Predicted effects of substitutions in a minibinder against rebeccamycin O-methyltransferase

Target, rebeccamycin O-methyltransferase from Bacteria: MRDALRDEMIKKICVRDADNILDVGCGDGTFLHELTRWKDVEGYGIDESEDKILIAKQTWPELHFETGYSDFLSFDDNSFRVITVCDDFHTFKDPQKFVDEAFRVLVPGGRLYVGESALPEALRIVSNIPSYLTSGDDRRHSTYETLEYFKNAGLTKFRVYKKKRLLLISAKKPLE
Starting design, a 70-residue minibinder and the first template: METEEERIERAVSYLENEPLLEYIRENFSPDSIRVYPSESFPDDDSEPDPSDVEAALRAEEVVLSFDPPQ

Here is the predicted structure of the unmutated complex.
Amino acid sequence: MRDALRDEMIKKICVRDADNILDVGCGDGTFLHELTRWKDVEGYGIDESEDKILIAKQTWPELHFETGYSDFLSFDDNSFRVITVCDDFHTFKDPQKFVDEAFRVLVPGGRLYVGESALPEALRIVSNIPSYLTSGDDRRHSTYETLEYFKNAGLTKFRVYKKKRLLLISAKKPLE
Amino acid sequence: METEEERIERAVSYLENEPLLEYIRENFSPDSIRVYPSESFPDDDSEPDPSDVEAALRAEEVVLSFDPPQ
């Protein structure tokens, strides 16, 4: 098992035939491939690294990849039923802007899924320690911060799942 | 028989995050808090089968669901 978070997200996320799926921070496309390989779906991935996108396109020609940034999703409104961020949310420079964009490009009733490796010290839910004081690989957002980003964007039907050091938070775009 | 509140408390203990439940109760709709057996469970207002919820609780693999304030 090469990545426990990836495997857990693949098990927990409901992907249906005919879905359009966006993975933000897709890297070389491995997670998106594993998420979509058994379904008749359209998978899209974006990552800021041109090198990783080149690899992803070569490795998974059936998927759609482009270089891009989390704070401007170059897609039309109401395009995706599922948007995923696998272990990459903590690297986004403007998390609120990302969630606002995710809301825009989600279809009504679609869901945003954010998975993180939630180390005990990285769960700053009960701490007033600013994330910049734990910078580097420990700049992960607390569950509280992520829920506030989702709420501010207008998402609803929040779900939280935690298993050991894995945290999965999701929310839905309202039907209306 | 376990009440819904007792079920929520048990689920939160598996999340190892008791302050999260307090935060949700204070900042979200506490009457909307539910325990689901899976993150992928449909959220079209379907209620899960109680036996599936109990099985998930025994496996310590449950999902806490809640809504933003009105």
């Amino acid at each position: 098992m090469r990545d426990a978070l990836r495997d857990e997200m693949i098990k927990k996320i409901c992907v249906r035939d005919a879905d359009n799926i966006l993975d933000v921070g897709c890297g070389d496309g491995t997670f998106l491939h594993e998420l979509t390989r058994w379904k008749d779906v359209e998978g899209y991935g974006i990552d800021e690294s041109e090198d990783k996108i080149l690899i992803a396109k070569q490795t998974w020609p059936e998927l759609h990849f482009e270089t891009g940034y989390s704070d401007f999703l170059s897609f039309d409104d109401n395009s995706f039923r599922v948007i995923t961020v696998c272990d990459d949310f903590h690297t986004f420079k403007d998390p609120q802007k990302f969630v606002d964009e995710a809301f825009r490009v989600l279809v009504p009733g679609g869901r945003l899924y954010v998975g993180e490796s939630a180390l005990p010290e990285a769960l700053r839910i009960v701490s007033n320690i600013p994330s910049y004081l734990t910078s580097g690989d420990d700049r992960r957002h607390s569950t509280y911060e992520t829920l506030e980003y989702f709420k501010n964007a207008g998402l609803t039907k929040f779900r939280v799942y935690k298993k050991k050091r894995l945290l999965l938070i999701s929310a839905k775009k309202p039907l209306e | 028989m376990e009440t819904e509140e007792e079920r929520i408390e048990r689920a939160v203990s598996y999340l190892e995050n008791e302050p999260l439940l307090e935060y949700i109760r204070e900042n979200f709709s506490p009457d909307s808090i539910r325990v689901y057996p899976s993150e992928s469970f449909p959220d079209d207002d379907s209620e899960p089968d109680p036996s599936d919820v109990e099985a998930a609780l025994r496996a310590e693999e449950v999902v806490l669901s809640f809504d933003p304030p009105q």

The structures and binding effects reported here are all computed predictions, and experiments would be needed to confirm them.

1. The first variant carried two swaps, E61→I and P69→Q, and was predicted to be deleterious. In the template, binder E61 sat in a loop and formed salt bridges with target K12 and K163, although target E8 lay close by with the same charge. Binder P69, near the C-terminus, rested against target K151. The model could not place the double variant reliably, so its new contacts cannot be described. Loss of the acid beside two lysines may have contributed, but the two swaps were not separated. The template was retained.

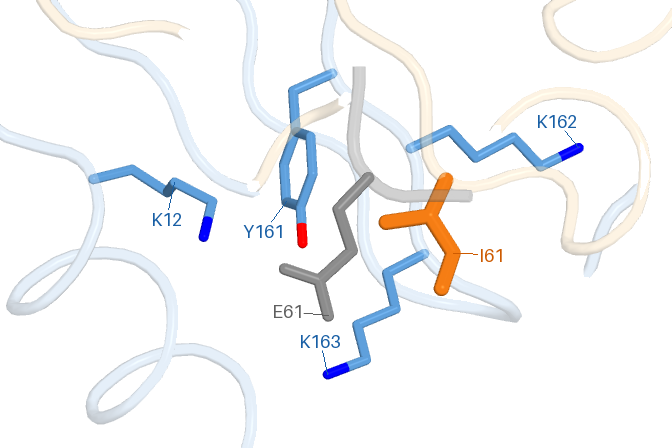
Close-up of E61→I, with target residues K12, Y161, K162 and K163 in blue, the old side chain in gray and the new one in orange. These views use one predicted model apiece and draw its polar contacts as dashes; the text follows the consensus of the predictions, so the two can differ.

2. N17→D and L64→I were combined next, and predicted affinity was higher. Binder N17, in a loop after the first helix, had made only loose contact with target I125. D17 instead formed a salt bridge with target K162 and a hydrogen bond to T143. Position 64, in the binder's second strand, kept its backbone-to-backbone hydrogen bond with target V160. The new charge pairing is a plausible source of the gain, though the share due to I64 is unknown. This double variant became the template.

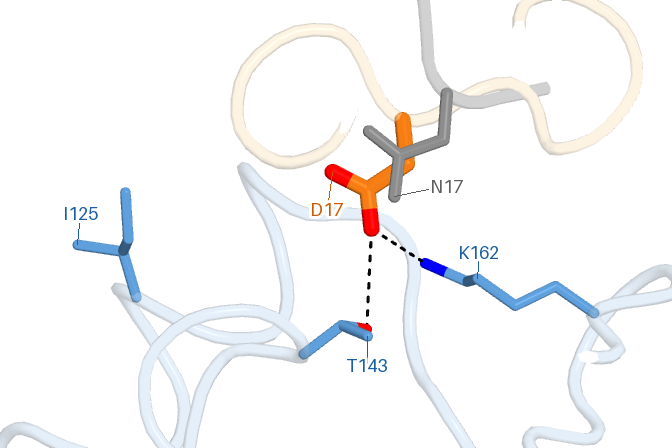
Close-up of N17→D, with target residues I125, T143 and K162.

3. L20→A, in the binder's second helix, was expected to reduce affinity. Both the leucine and the smaller alanine packed against target T143, so the contacts at this position do not account for the drop. Changes elsewhere were mixed: binder D17 no longer packed against target K162, and F41 lost its contact with I169, while the backbone of L15 gained a hydrogen bond to K162. The template stayed as it was.

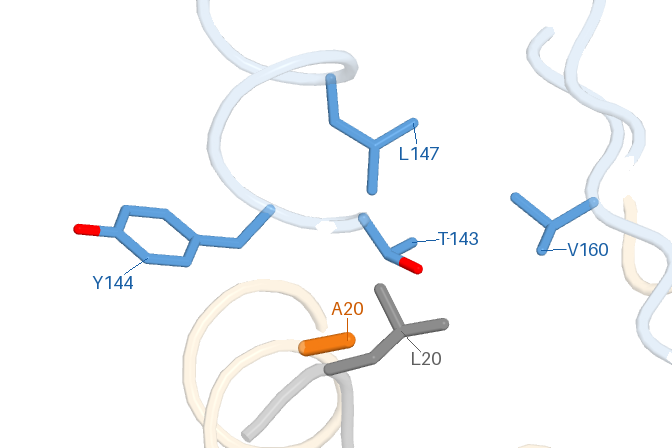
Close-up of L20→A, with target residues T143, Y144, L147 and V160.

4. With I64→F, the variant was expected to be a weaker binder. The backbone pairing between binder position 64 and target V160 survived, so the loss did not come from that bond. Phenylalanine is much bulkier than isoleucine, and the extra size brought no new target contact; it may simply have fitted poorly. Binder D17 also lost its hydrogen bond to target T143, and D43 its salt bridge with R81. I64 was kept in the template.

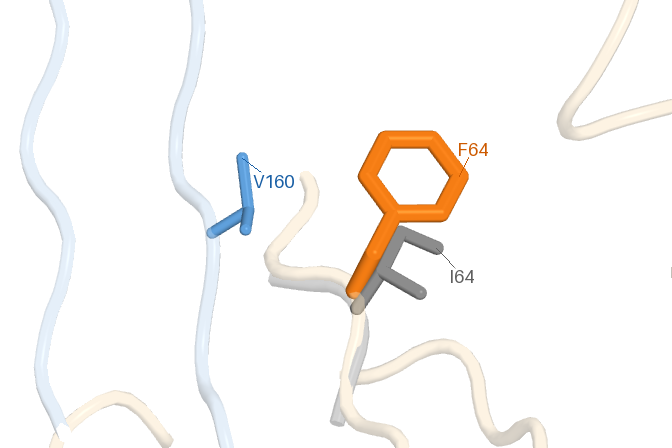
Close-up of I64→F, with target residue V160.

5. The pair N27→L and F41→N was predicted to be neutral. Binder residue 27, at the second helix, touched the target only lightly before and after, first near K151 and then near E148. F41, in a loop, had been far more engaged, lying against target K12, Y113, R159, Y161, L168, I169 and S170, with a backbone hydrogen bond to K12. N41 had only slight contact with C14 and R159. Binder S40 gained hydrogen bonding to R159, which may have offset part of that loss. The template did not change.

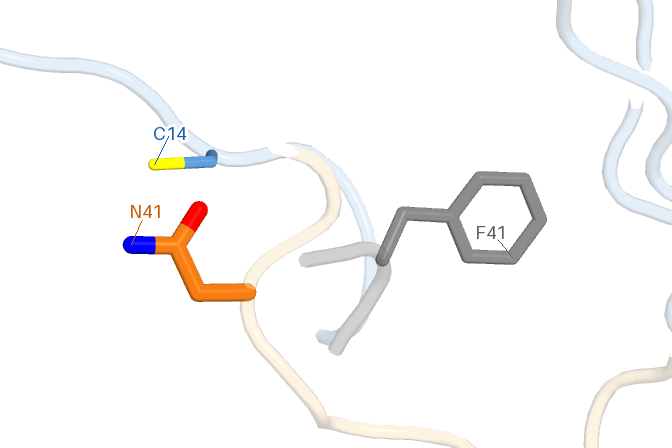
Close-up of F41→N, with the old binder laid onto the new pose and target residue C14 shown.

6. L15→I and S65→H together were predicted to be deleterious. Binder L15, in the first helix, had packed against target V160, whereas I15 met K162. In the second strand, H65 kept the hydrogen bond to target R159 made by S65 and added contact with K157. Binder D17, however, lost its salt bridge with target K162, a plausible cost. Because the swaps were tested together, neither can be blamed alone. The template was unchanged.

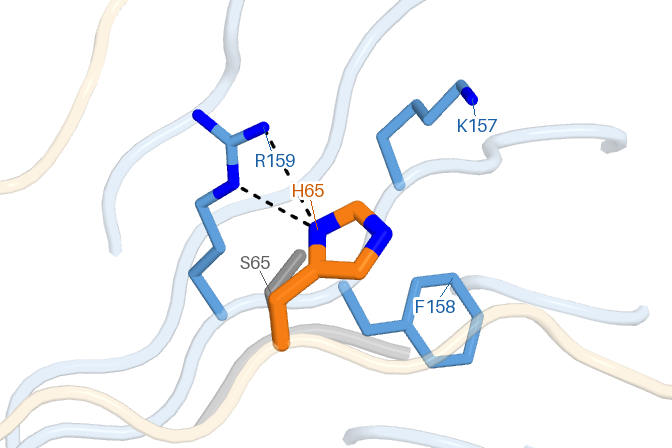
Close-up of S65→H, with target residues K157, F158 and R159.

7. F41→A, tested alone, had a predicted effect close to zero. The aromatic ring's broad contact with target K12, Y113, R159, Y161, L168, I169 and S170 disappeared, leaving A41 only lightly near C14 and R159. The backbone of binder D43 gained a hydrogen bond to K172. Together with the asparagine result, this suggests that the large contact area of F41 contributed little net predicted affinity. F41 nevertheless remained in the template.

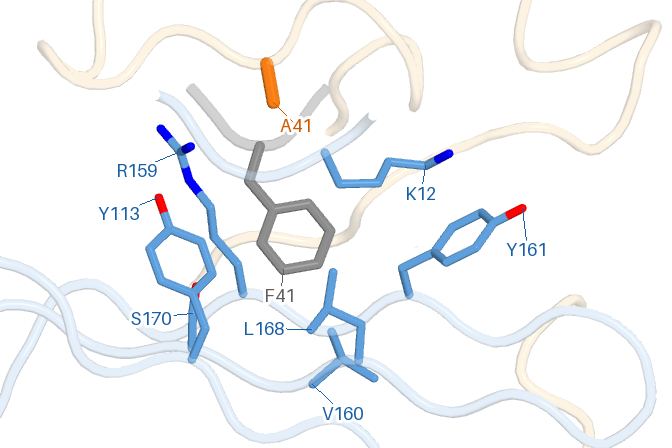
Close-up of F41→A, with target residues K12, Y113, R159, V160, Y161, L168 and S170.

8. L15→M was predicted to be beneficial. The contact made by this first-helix side chain moved from target V160 to K162. Methionine is long and flexible, which may suit the carbon chain of a lysine. Nearby, binder D43 gained a salt bridge with target R111, P42 packed against C14, and the backbone of S40 formed a hydrogen bond to R159. These shifts may also have helped. M15 was carried forward in the template.

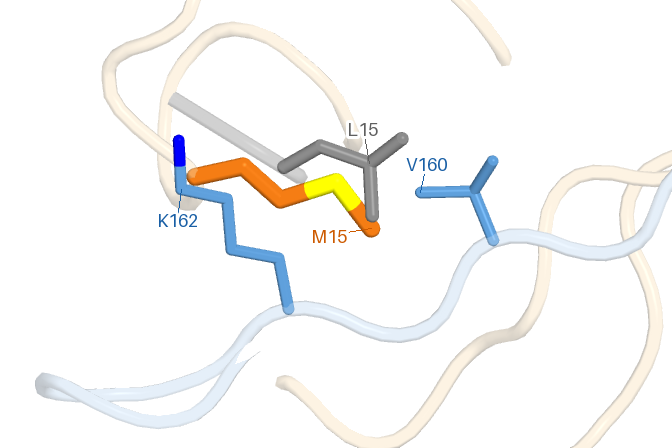
Close-up of L15→M, with target residues V160 and K162.

9. D17→T and D45→W produced a variant of about the same predicted affinity. Binder T17 only grazed target K162, losing the salt bridge to that lysine and the hydrogen bond to T143. W45 exchanged the salt bridges of D45 with target K157 and R159 for packing against R159. The whole pose shifted, and the backbones of binder M15 and N27 gained hydrogen bonds to K162 and K151. Gains and losses may have balanced, but the pairing hides the effect of each swap. The template kept both aspartates.

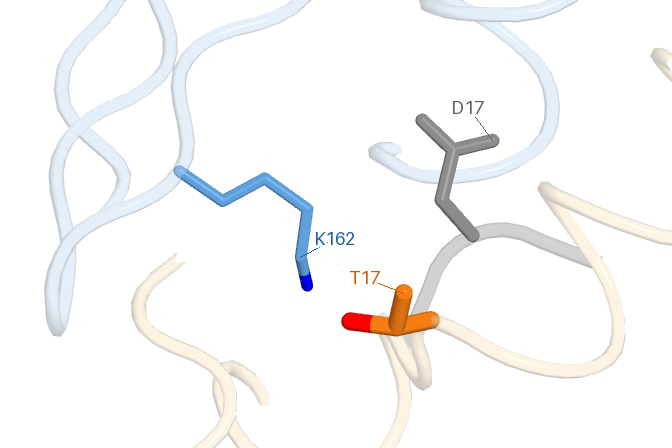
Close-up of D17→T, with the old binder laid onto the new pose and target residue K162 shown.

10. The combination of Y23→F and E61→T was predicted to be strongly deleterious. Binder Y23, in the second helix, had packed against target Y144, L147 and E148 and formed a hydrogen bond to E148; F23 kept only the contacts with Y144 and L147. E61 had bridged target K12 and K163 and bonded to Y161, while T61 was left with a faint contact to K163. The variant thus lost both a hydroxyl and a charge that had engaged the target, a likely reason for the large drop, though not one that can be divided between the swaps. The template was retained.

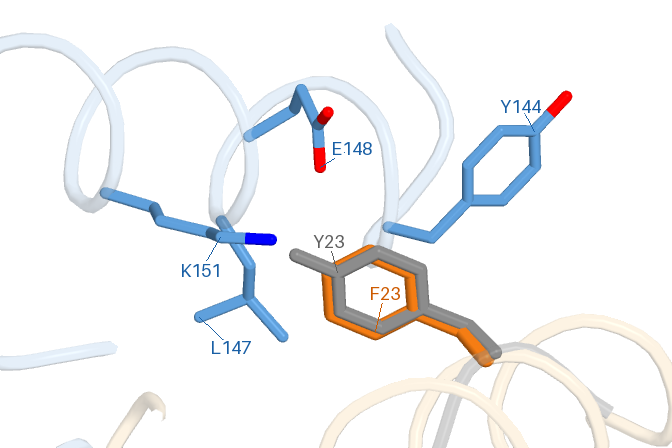
Close-up of Y23→F, with target residues Y144, L147, E148 and K151.

11. F41→D was expected to enhance affinity. The phenylalanine's wide packing was lost, as it had been with asparagine and alanine, but D41 formed a salt bridge with target R16 and packed against C14. Since the uncharged replacements were neutral, the negative charge is the most likely source of the improvement. Binder S40 also gained a hydrogen bond to R159, while L20 lost its packing against T143. D41 entered the template.

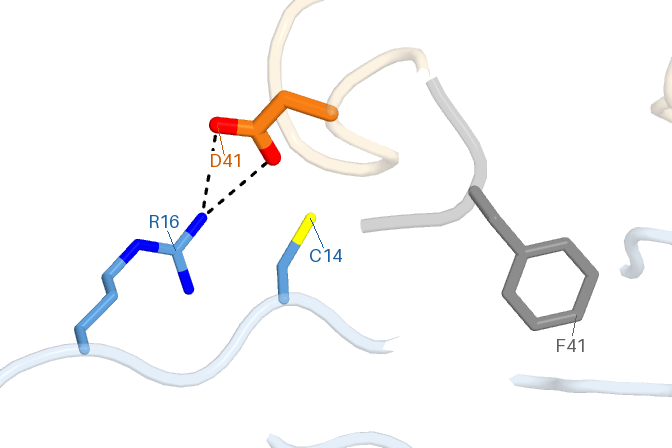
Close-up of F41→D, with the old binder laid onto the new pose and target residues C14 and R16 shown.

12. Y36→P, in the binder's first strand, was predicted to cause a large loss of affinity. Both side chains made only marginal contact with target R159, so direct contacts do not explain the size of the effect. Proline is rigid and cannot donate a backbone hydrogen bond, so it may have disturbed the binder's own strand. Binder D43 also lost its salt bridge with target R81. Y36 stayed in the template.

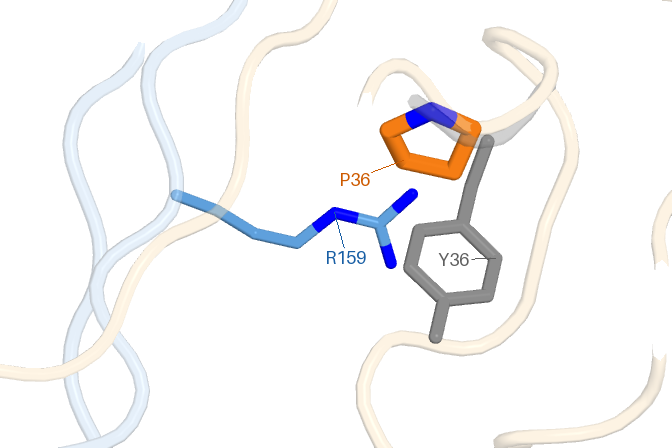
Close-up of Y36→P, with target residue R159.

13. L20→A was tested again, now alongside M15 and D41, and predicted affinity was higher. In this template, L20 had only loose contact with target T143, L147 and V160. A20 packed against T143, binder D17 regained its hydrogen bond to the same residue, and I24 reached L147. The leucine may have had less to lose here than in the earlier test, but which background change reversed the result was not isolated. A20 joined the template.

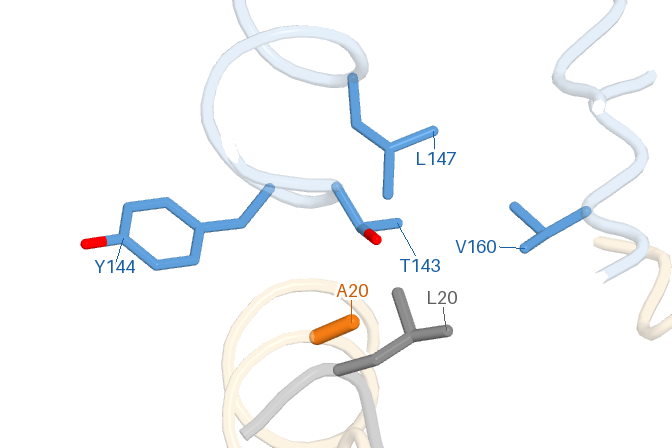
Close-up of L20→A in the later template, with target residues T143, Y144, L147 and V160.

14. F28→Y was predicted to be strongly deleterious. Binder F28, in the loop after the second helix, had packed against target L147, K151 and F158; Y28 retained only F158. The swap adds a single hydroxyl, so the likely problem was a polar group introduced into a largely greasy contact. The template kept F28.

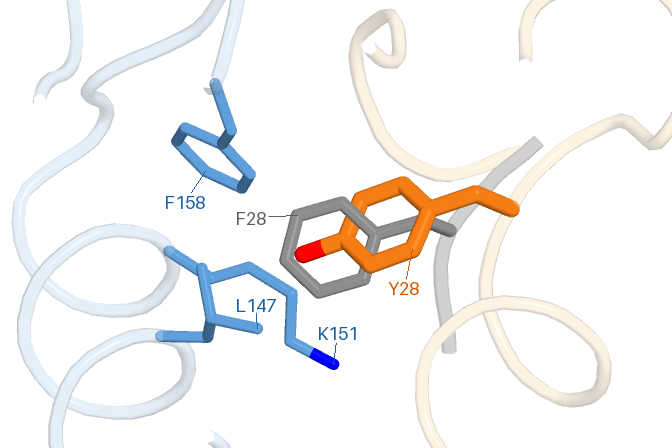
Close-up of F28→Y, with target residues L147, K151 and F158.

15. E39→K was predicted to be neutral, despite reversing a charge. Binder E39, in a loop, had only brushed target K11 and K12, and K39 held no lasting contact with the target. The original glutamate was probably too loosely engaged for its charge to matter much. The template was left unchanged.

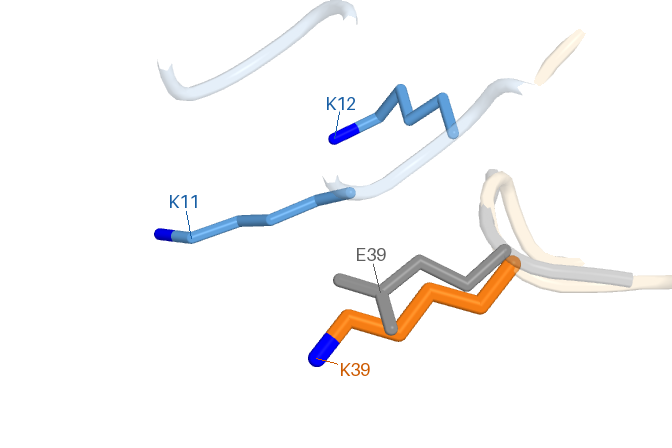
Close-up of E39→K, with target residues K11 and K12.

16. V63→E was expected to yield a weaker binder. Binder V63, in the second strand, had packed against target R159, V160 and Y161. E63 gained a salt bridge with R159 but lost V160, and the side chain of neighboring S65 lost its hydrogen bond to the backbone of F158. The new charge pair apparently did not repay the lost packing and strand contacts. V63 was retained.

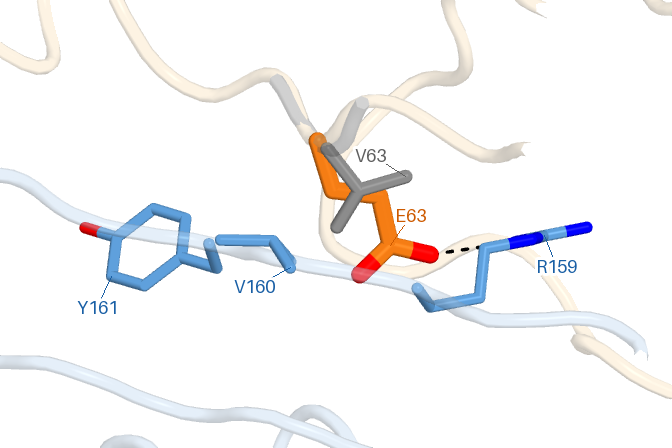
Close-up of V63→E, with target residues R159, V160 and Y161.

The best design overall was the variant from paragraph 13, which carried N17→D, L64→I, L15→M, F41→D and L20→A. It is expected to be a far stronger binder than the starting design.

Final design: METEEERIERAVSYMEDEPALEYIRENFSPDSIRVYPSESDPDDDSEPDPSDVEAALRAEEVVISFDPPQ

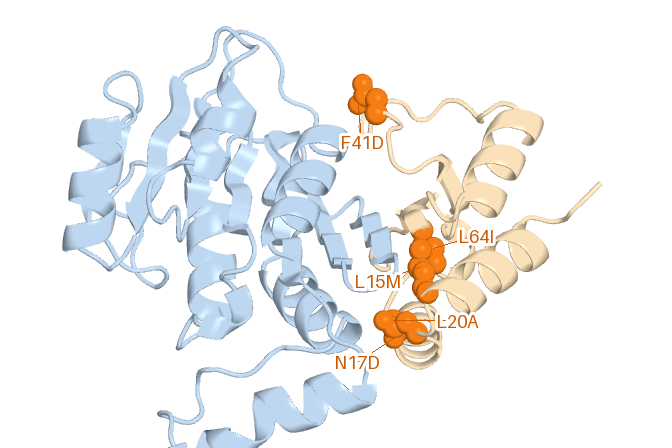
The whole final complex, with the target in pale blue, the binder in pale orange and the side chains that differ from the start shown as orange spheres.

The predictions favor a binder that pairs its second strand with the target strand around F158 to Y161. Position 63 needs a small greasy side chain rather than an acid, and position 64 favors isoleucine over bulkier phenylalanine. Position 28 needs an aromatic ring without a hydroxyl, set against target L147, K151 and F158. Around this core, the target's lysines and arginines favor acids. The clearest case is D41 beside R16, where a large greasy residue brought no advantage over alanine. D17 near K162 and E61 near K12 and K163 also appear useful, as does Y23 beside E148, but the evidence for all three comes from paired swaps. Methionine suits position 15, against K162. Alanine suits position 20 only in the later background. Proline at position 36 is best avoided, while the charge at position 39 seems to matter little.